# Nanobody contacts with a YCII-related protein

The target was a YCII-related domain-containing protein from Azospirillum baldaniorum, possibly a single domain of it: MIWAIWCKDSGRAAAIRSQFGKDHSAYLTASPLPILMAGPLTGDDGEGSAGSLILVEADSRGAVEAFVSGDPFAVHGVWESFEVQAFRMSRKNL

The starting binder was a nanobody of 113 residues: DVQLVESGGGLVQPGGSLRLSCAASESTIRRYNIAWYRQGPGEQRELVAVIYIGGITEYADSVKGRFTISRDNAKNMVYLLMSNLRPEDTAVYYCNRSTNGPWGQGTQVTVSS

Co-folded model of the target and the binder:
């Protein structure tokens, strides 16, 4: 099953996101869950960072929540919160 | 939307201990950074402790070594264990998401002989 993950940056993110960026990238690269896409959420002009959007395959919501909670961005408070929702890909144009 | 309710405050003597509780209205606490704040009489609200989504904790210097924040995701609870309490710890204590979302009523802690 595919799951959509919406992570919101904390008020501290602007100060520390670059500090943990390599660790975050390594975490995603080593992911035991297949990642279909991932990237930062930005302002309306495509600049800055407001959070992250990640699509993964996993067997349960619990597996997704455990995966997100282990991310260096979750561990070090770059993200303030996350939401998880089951997703069905009815259209793909990339 | 997460609703957080503080409890466990009271009157305690200097050197005493108290455990505050932060109950969430829904099983969502694991998806947020959660922090305790306090506000003394005539003072601004200050950060006391934070527990991040991944479980790392941070403390204000004034409470480091005396206070412990913890989270029980299964019970949807966050706790603040306060030890070796001092009169300057007297305040209303609030738990909140680290985004400074809506504030609850808080719980009063009074440290007095």
């Amino acid at each position: 099953m595919i799951w959509a993950i919406w992570c919101k940056d904390s008020g501290r993110a602007a100060a520390i996101r670059s500090q943990f960026g390599k660790d975050h990238s390594a975490y995603l690269t080593a992911s035991p869950l297949p990642i279909l896409m991932a990237g930062p959420l930005t302002g309306d002009d495509g600049e800055g960072s407001a959070g992250s959007l990640i699509l993964v395959e996993a067997d349960s919501r619990g597996a997704v929540e455990a995966f997100v909670s282990g991310d260096p961005f979750a561990v070090h408070g770059v993200w303030e919160s996350f939401e998880v929702q089951a997703f069905r890909m009815s259209r793909k144009n990339l | 939307d997460v609703q957080l309710v503080e409890s466990g405050g009271g009157l305690v003597q200097p050197g005493g201990s108290l455990r505050l509780s932060c109950a969430a209205s829904e099983s969502t606490i694991r998806r947020y950074n959660i922090a305790w704040y306090r506000q003394g009489p005539g003072e601004q609200r200050e950060l006391v402790a934070v527990i991040y989504i991944g479980g790392i904790t941070e403390y204000a210097d004034s409470v480091k070594g005396r206070f412990t924040i913890s989270r029980d995701n299964a019970k949807n609870m966050v706790y603040l264990l306060m030890s070796n309490l001092r009169p300057e710890d007297t305040a209303v204590y609030y738990c909140n998401r680290s985004t400074n979302g809506p504030w609850g009523q808080g719980t009063q802690v009074t440290v007095s002989s």

The site comprised helical residues (E65, V68, S69, A74, V75, H76), a stretch of strand (E80, S81, F82) and loop residues (R12, G77, W79). The nanobody, numbered here sequentially along its chain, met it mainly with two loops. CDR1 ran along the strand and reached the acidic target residues E65 and E83. In CDR2, Y52 hydrogen-bonded to target R12, I53 sat between helix and strand, and I56 rested on target V75.

All structures and outcomes below came from computational prediction, and real binding may differ. Each candidate was made from, and compared with, the best design up to that point, called the parent sequence.

## CDR1 and the target strand

The first candidate, R31F, was disfavored by the calculation. Binder R31 had formed a salt bridge with target E83, besides packing against and hydrogen-bonding to F82. Phenylalanine kept the backbone pairing with F82 and lay against both F82 and E65, but it gave up the salt bridge and a further hydrogen bond to the F82 backbone. Binder Y32 also lost its hydrogen bond to E83. The added packing apparently did not repay these polar losses.

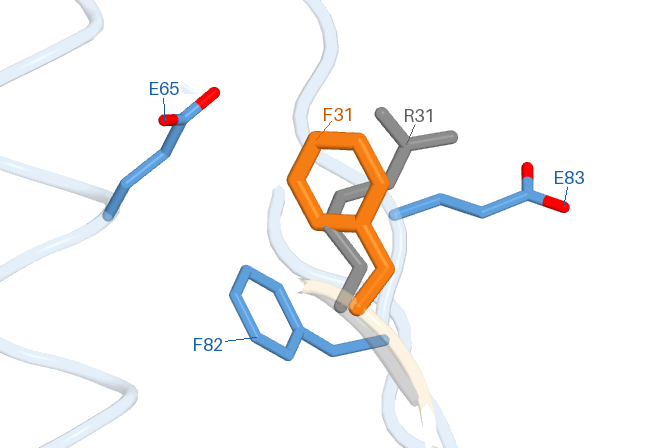
R31F is shown with target E65, F82 and E83, with the old side chain in gray, the new one in orange and target residues in blue. Each close-up shows one of several predicted models, with close polar atoms joined by dashes; the discussion ignores those that don't recur across predictions.

The pair Y32E and I56S underperformed in silico. Y32 had packed on target S81 and hydrogen-bonded to E83, whereas glutamate only grazed E80 and S81 and placed a negative charge in an acidic neighborhood. In CDR2, S56 traded packing on V75 for a hydrogen bond to its backbone. Binder I53 gained contact with W79, but R30 lost its packing on E65 and R31 came near the like charge of target R61. The effects of the two mutations could not be separated.

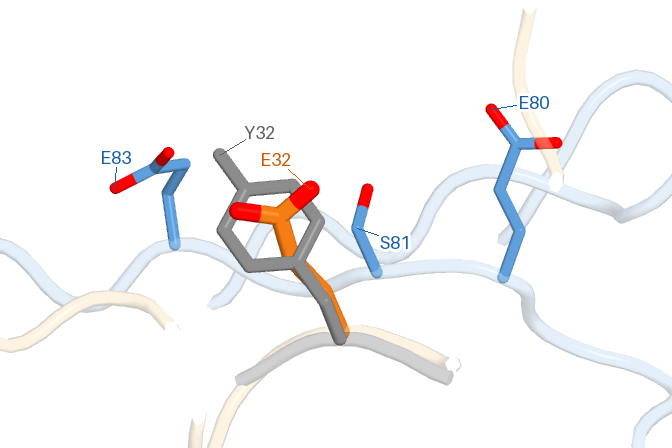
Y32E is shown with target E80, S81 and E83.

R30V left predicted binding about the same. Valine still packed against target E65 but could not form the salt bridge that arginine had made, suggesting that this charge pair contributed little overall. The parent sequence kept R30.

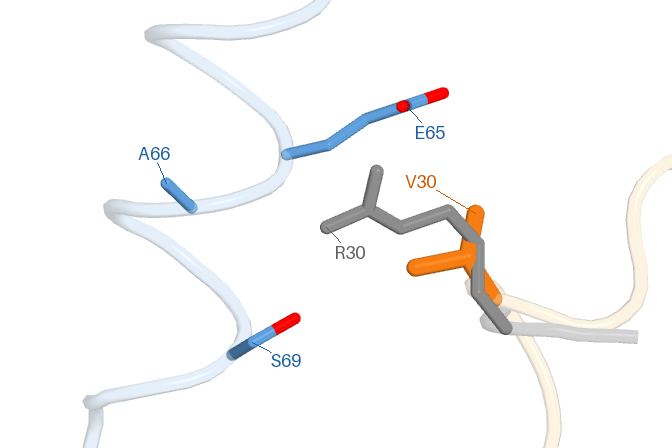
R30V is shown with target E65, A66 and S69.

## CDR2 and the helical face

I53M made the nanobody far less likely to bind, by the model. Isoleucine had nestled among target S69, A74, S81 and F82, but the methionine candidate could not be placed reliably. Since both residues are hydrophobic, shape may have mattered, with a flexible, unbranched chain anchoring the loop less well.

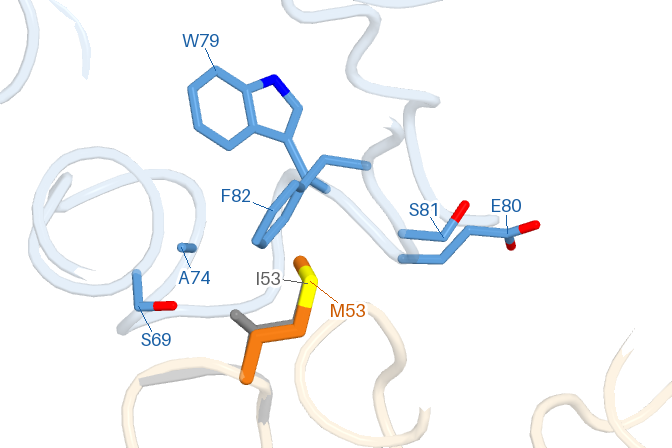
I53M is shown with target S69, A74, W79, E80, S81 and F82.

Predicted binding was weaker with Y52Q. The tyrosine had hydrogen-bonded to target R12 while lying against G77, and its replacement left the binding geometry uncertain. Glutamine can form hydrogen bonds too, but it lacks the reach and flat ring that probably let tyrosine do both jobs.

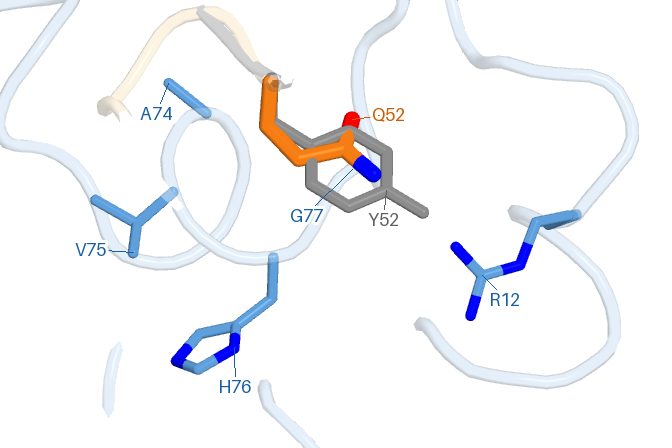
Y52Q is shown with target R12, A74, V75, H76 and G77.

G54Y was strongly disfavored by the calculation. Binder G54 had made only faint contact with target S69, A74 and V75, and with tyrosine there the model found no dependable arrangement. One plausible reading was that the loop passed too close to the helix to admit a ring.

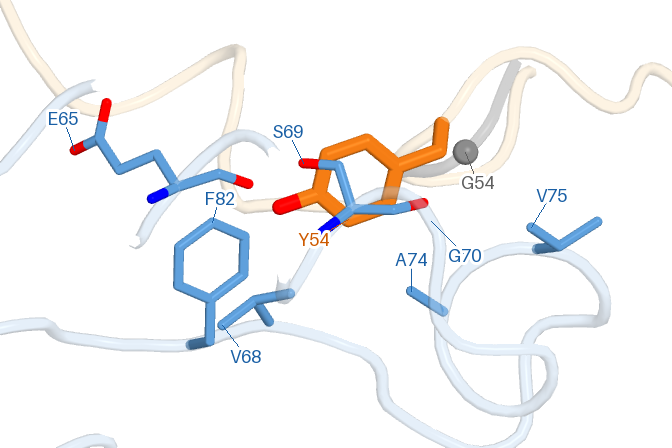
G54Y, laid onto the parent's pose, is shown with nearby target residues including S69, A74 and V75.

G54L also underperformed badly in silico, again without a trustworthy complex. Leucine might seem a natural partner for target A74 and V75, but a hydrophobic side chain helps only where there is room for it. Glycine also permits backbone angles that are costly for other residues, which could have mattered in this turn.

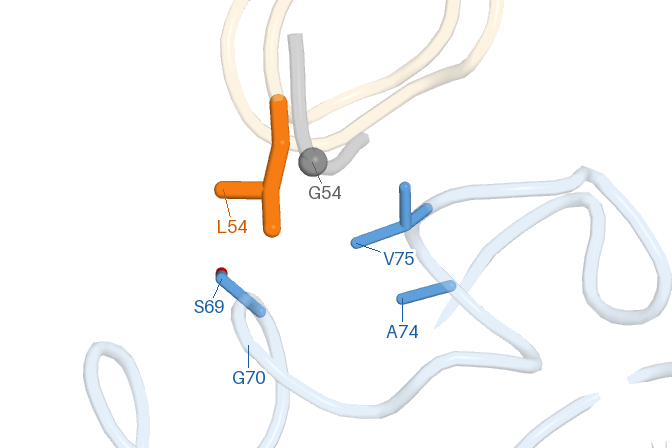
G54L is shown with target S69, G70, A74 and V75.

With N33H and G54V together, predicted binding was much weaker. In CDR1, N33 had hydrogen-bonded to the backbone of target W79, paired its own backbone with E80 and packed on that residue. The candidate had no reliable pose to compare with this. Loss of G54 might have been enough to explain the result, so little could be concluded about histidine.

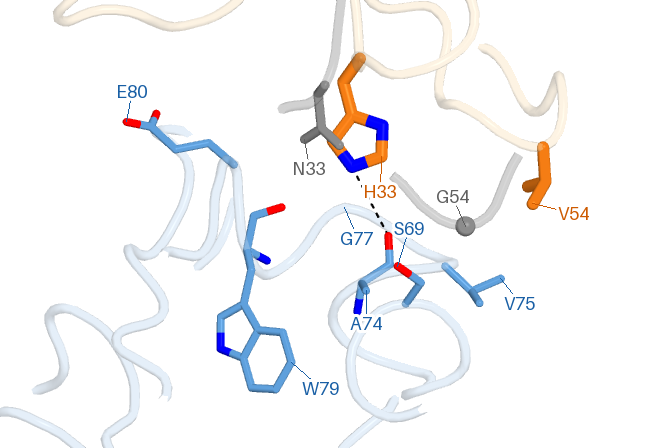
N33H and G54V are shown with target S69, A74, V75, G77, W79 and E80.

The combination of R31L and Y52N was far less likely to bind, by the model, and its position on the target was unresolved. Leucine could not supply the salt bridge from position 31 to target E83, and asparagine was probably too short to reach R12 as tyrosine had. Either change, or both, could have been responsible.

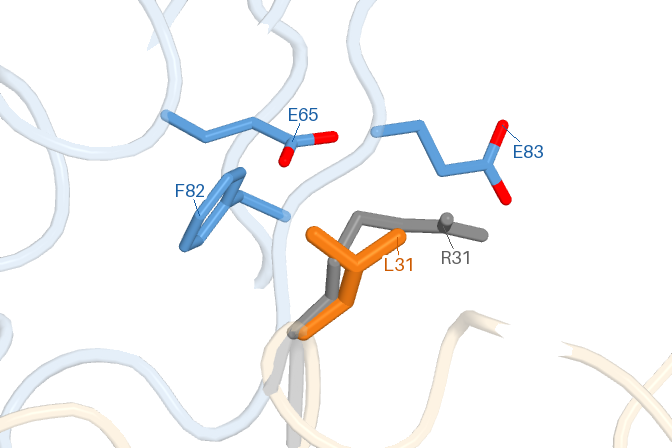
R31L is shown with target E65, F82 and E83.

The calculation heavily disfavored G54I, which likewise yielded no credible complex. Isoleucine branches close to the backbone, just where glycine had skimmed target S69, A74 and V75. Aromatic and aliphatic replacements had now fared alike, consistent with a need for glycine's small size or flexibility.

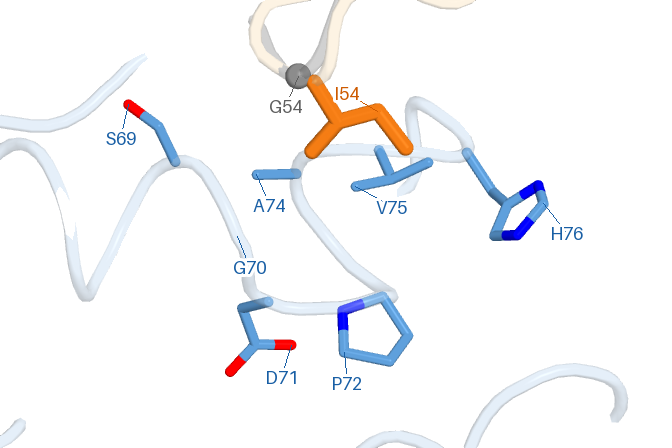
G54I, laid onto the parent's pose, is shown with nearby target residues including S69, G70, A74 and V75.

## The region around target V75

I56N outperformed the parent sequence in silico. Isoleucine had only packed against target V75, whereas asparagine kept that contact and added a hydrogen bond to the V75 backbone. A hydrophobic residue still presents polar backbone atoms, and engaging them probably helped. This candidate became the parent sequence, and its model also showed binder G54 paired backbone to backbone with A74, and binder E58 in a salt bridge with R12.

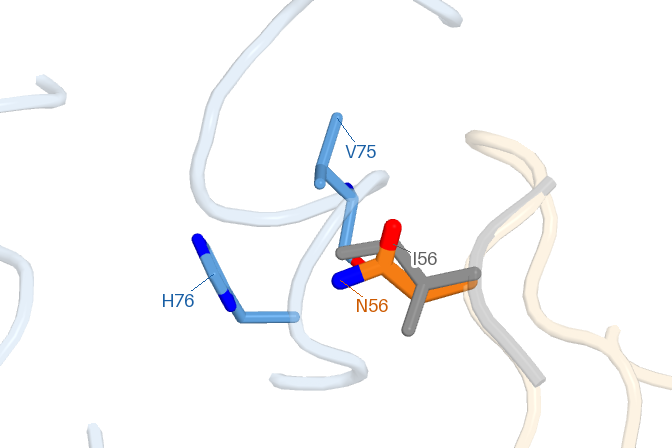
I56N is shown with target V75 and H76.

Predicted binding became far weaker with G54A and N56A. The parent's hydrogen bonds from G54 to target A74 and from N56 to V75 could not be traced, because the candidate had no reliable placement. Even a methyl group may have been too much at position 54, although the simultaneous loss of the asparagine left this unproven.

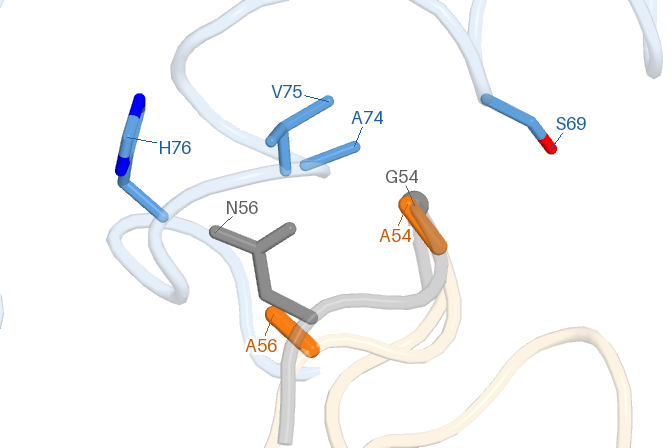
G54A and N56A are shown with target S69, A74, V75 and H76.

The candidate carrying N33Y and N56V was strongly disfavored by the calculation. Y33 kept the backbone pairing with target E80 and packed on E80 and S10, but lost the hydrogen bond to the W79 backbone. V56 touched V75 without hydrogen-bonding to it. Elsewhere, binder I53 gained contact with W79, while the E58 salt bridge to R12 and the packing of R30 on E65 disappeared. Packing seemed a poor substitute for the polar contacts, though neither mutation was tested alone.

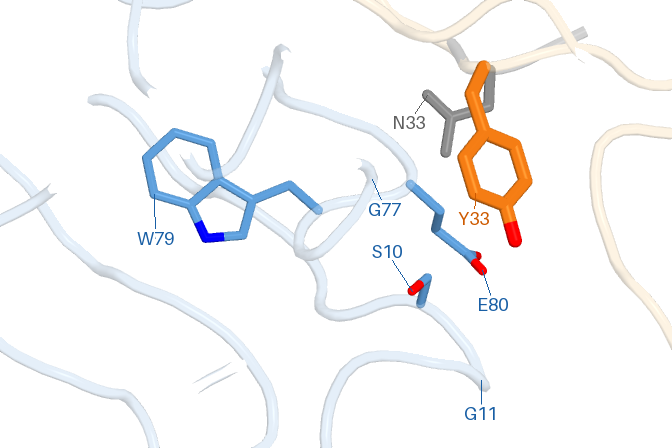
N33Y is shown with target S10, G11, G77, W79 and E80.

## Side chains around target F82

R31F combined with I53F was favored by the calculation. F53 retained isoleucine's contacts with target S69, A74, S81 and F82 and extended them to W79 and E80. F31 again packed on E65 and F82 and kept its backbone pairing, at the expense of the E83 salt bridge. The Y32 hydrogen bond to E83 and the packing of R30 on E65 were also lost.

Because R31F alone had been unfavorable in the earlier parent, the fuller packing of F53 was a likely source of the gain. However, I53F was never tested by itself, and the two rings may have worked together around F82. Both mutations were carried forward.

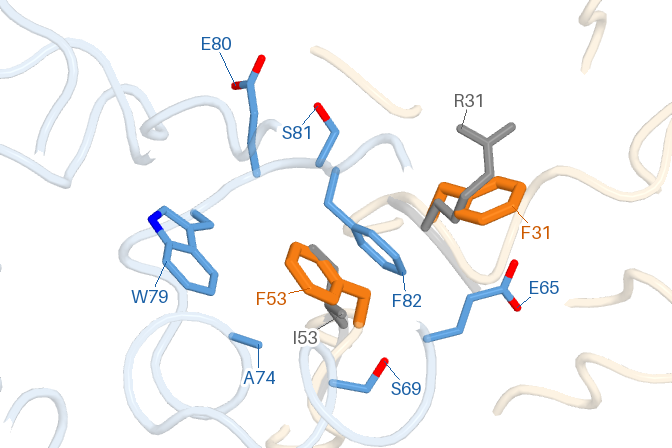
I53F and R31F are shown with target E65, S69, A74, W79, E80, S81 and F82.

F31I then made the design less likely to bind, by the model. Isoleucine preserved the backbone pairing and packing with target F82 but no longer reached E65. In this background, the broader ring appeared useful for spanning helix and strand.

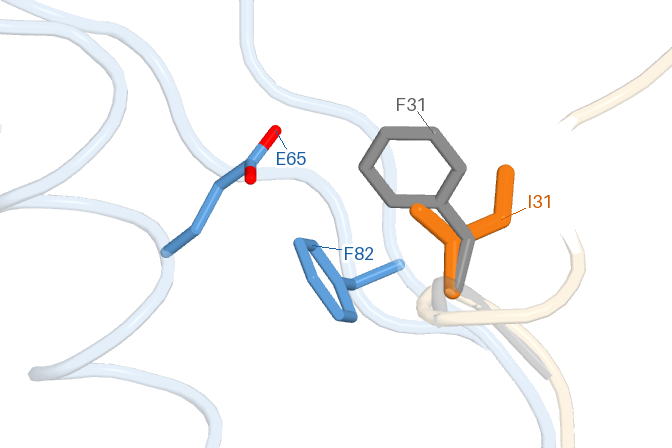
F31I is shown with target E65 and F82.

F53Y with G54D underperformed by a wide margin in silico and gave no dependable pose. Tyrosine added a hydroxyl to a ring that had been closely surrounded by target residues, including A74, W79 and F82. Aspartate introduced bulk and charge where glycine had bonded to the A74 backbone. Given the earlier results at position 54, the hydroxyl could not be singled out as harmful.

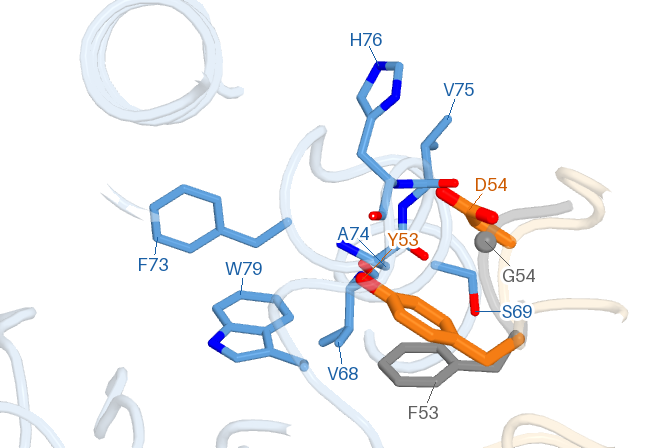
F53Y and G54D, laid onto the parent's pose, are shown with nearby target residues including S69, A74, V75 and W79.

## CDR2 beside target V75

Predicted binding was stronger with N56G, and the mutation was kept. In the current parent sequence, N56 packed on target V75 but no longer hydrogen-bonded to it. Glycine gave up that packing and formed a direct backbone-to-backbone hydrogen bond with V75. Removing the side chain may have let the loop settle closer to the helix.

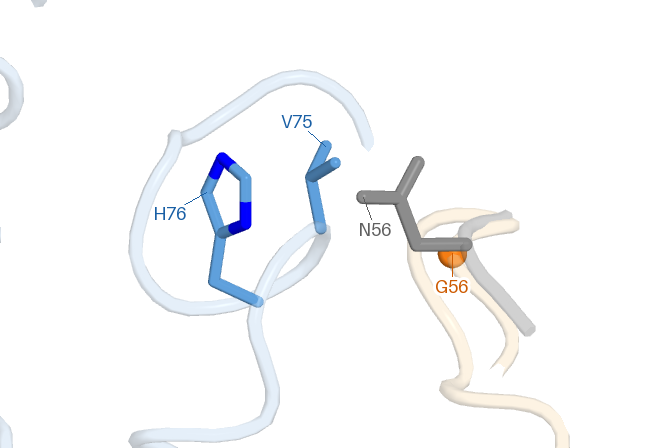
N56G is shown with target V75 and H76.

## What the target wants from a binder

The best design carried R31F, I53F and I56G relative to the start. It far outperformed the starting nanobody in silico, and its interface was modelled with confidence.

Its sequence was: DVQLVESGGGLVQPGGSLRLSCAASESTIRFYNIAWYRQGPGEQRELVAVIYFGGGTEYADSVKGRFTISRDNAKNMVYLLMSNLRPEDTAVYYCNRSTNGPWGQGTQVTVSS

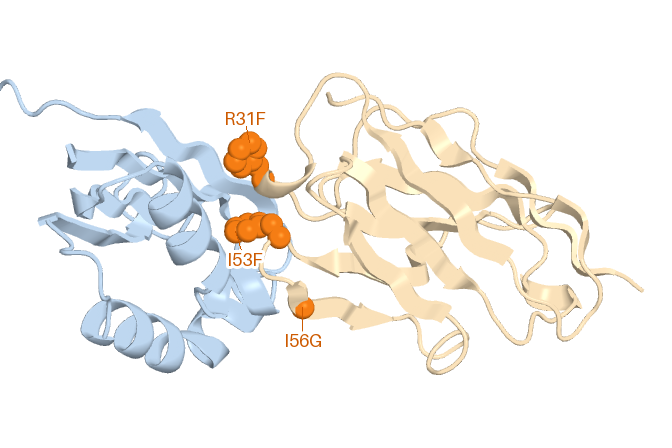
The whole final complex is shown with the target in pale blue, the binder in pale orange and the side chains that differ from the start as orange spheres.

The predictions favored a hydrophobic core flanked by hydrogen bonds to the target's backbone. Phenylalanine at binder position 53 filled the space between the helical face and the W79 to F82 segment. Alongside it, phenylalanine at 31 spanned target E65 and F82, although it had been unfavorable when introduced alone. Glycines at 54 and 56 paired the CDR2 backbone with target A74 and V75. At 56, asparagine was also preferred to isoleucine, suggesting that access to the V75 backbone mattered more than hydrophobic bulk.

Tyrosine was favored at 52, where it hydrogen-bonded to target R12 and, in the best design, lay across V75, H76 and G77. Binder N33 held the backbone of W79 and E80, and Y32 packed on S81, though both were changed only in double mutants. Binder E58 paired with R12 and CDR3 residue T99 touched E80, but neither was varied. Position 30 tolerated valine in place of arginine.

The predictions argued most consistently against a side chain at position 54, since every candidate with one was strongly disfavored. They also argued against methionine at 53, smaller polar residues at 52, and isoleucine in place of the ring at 31.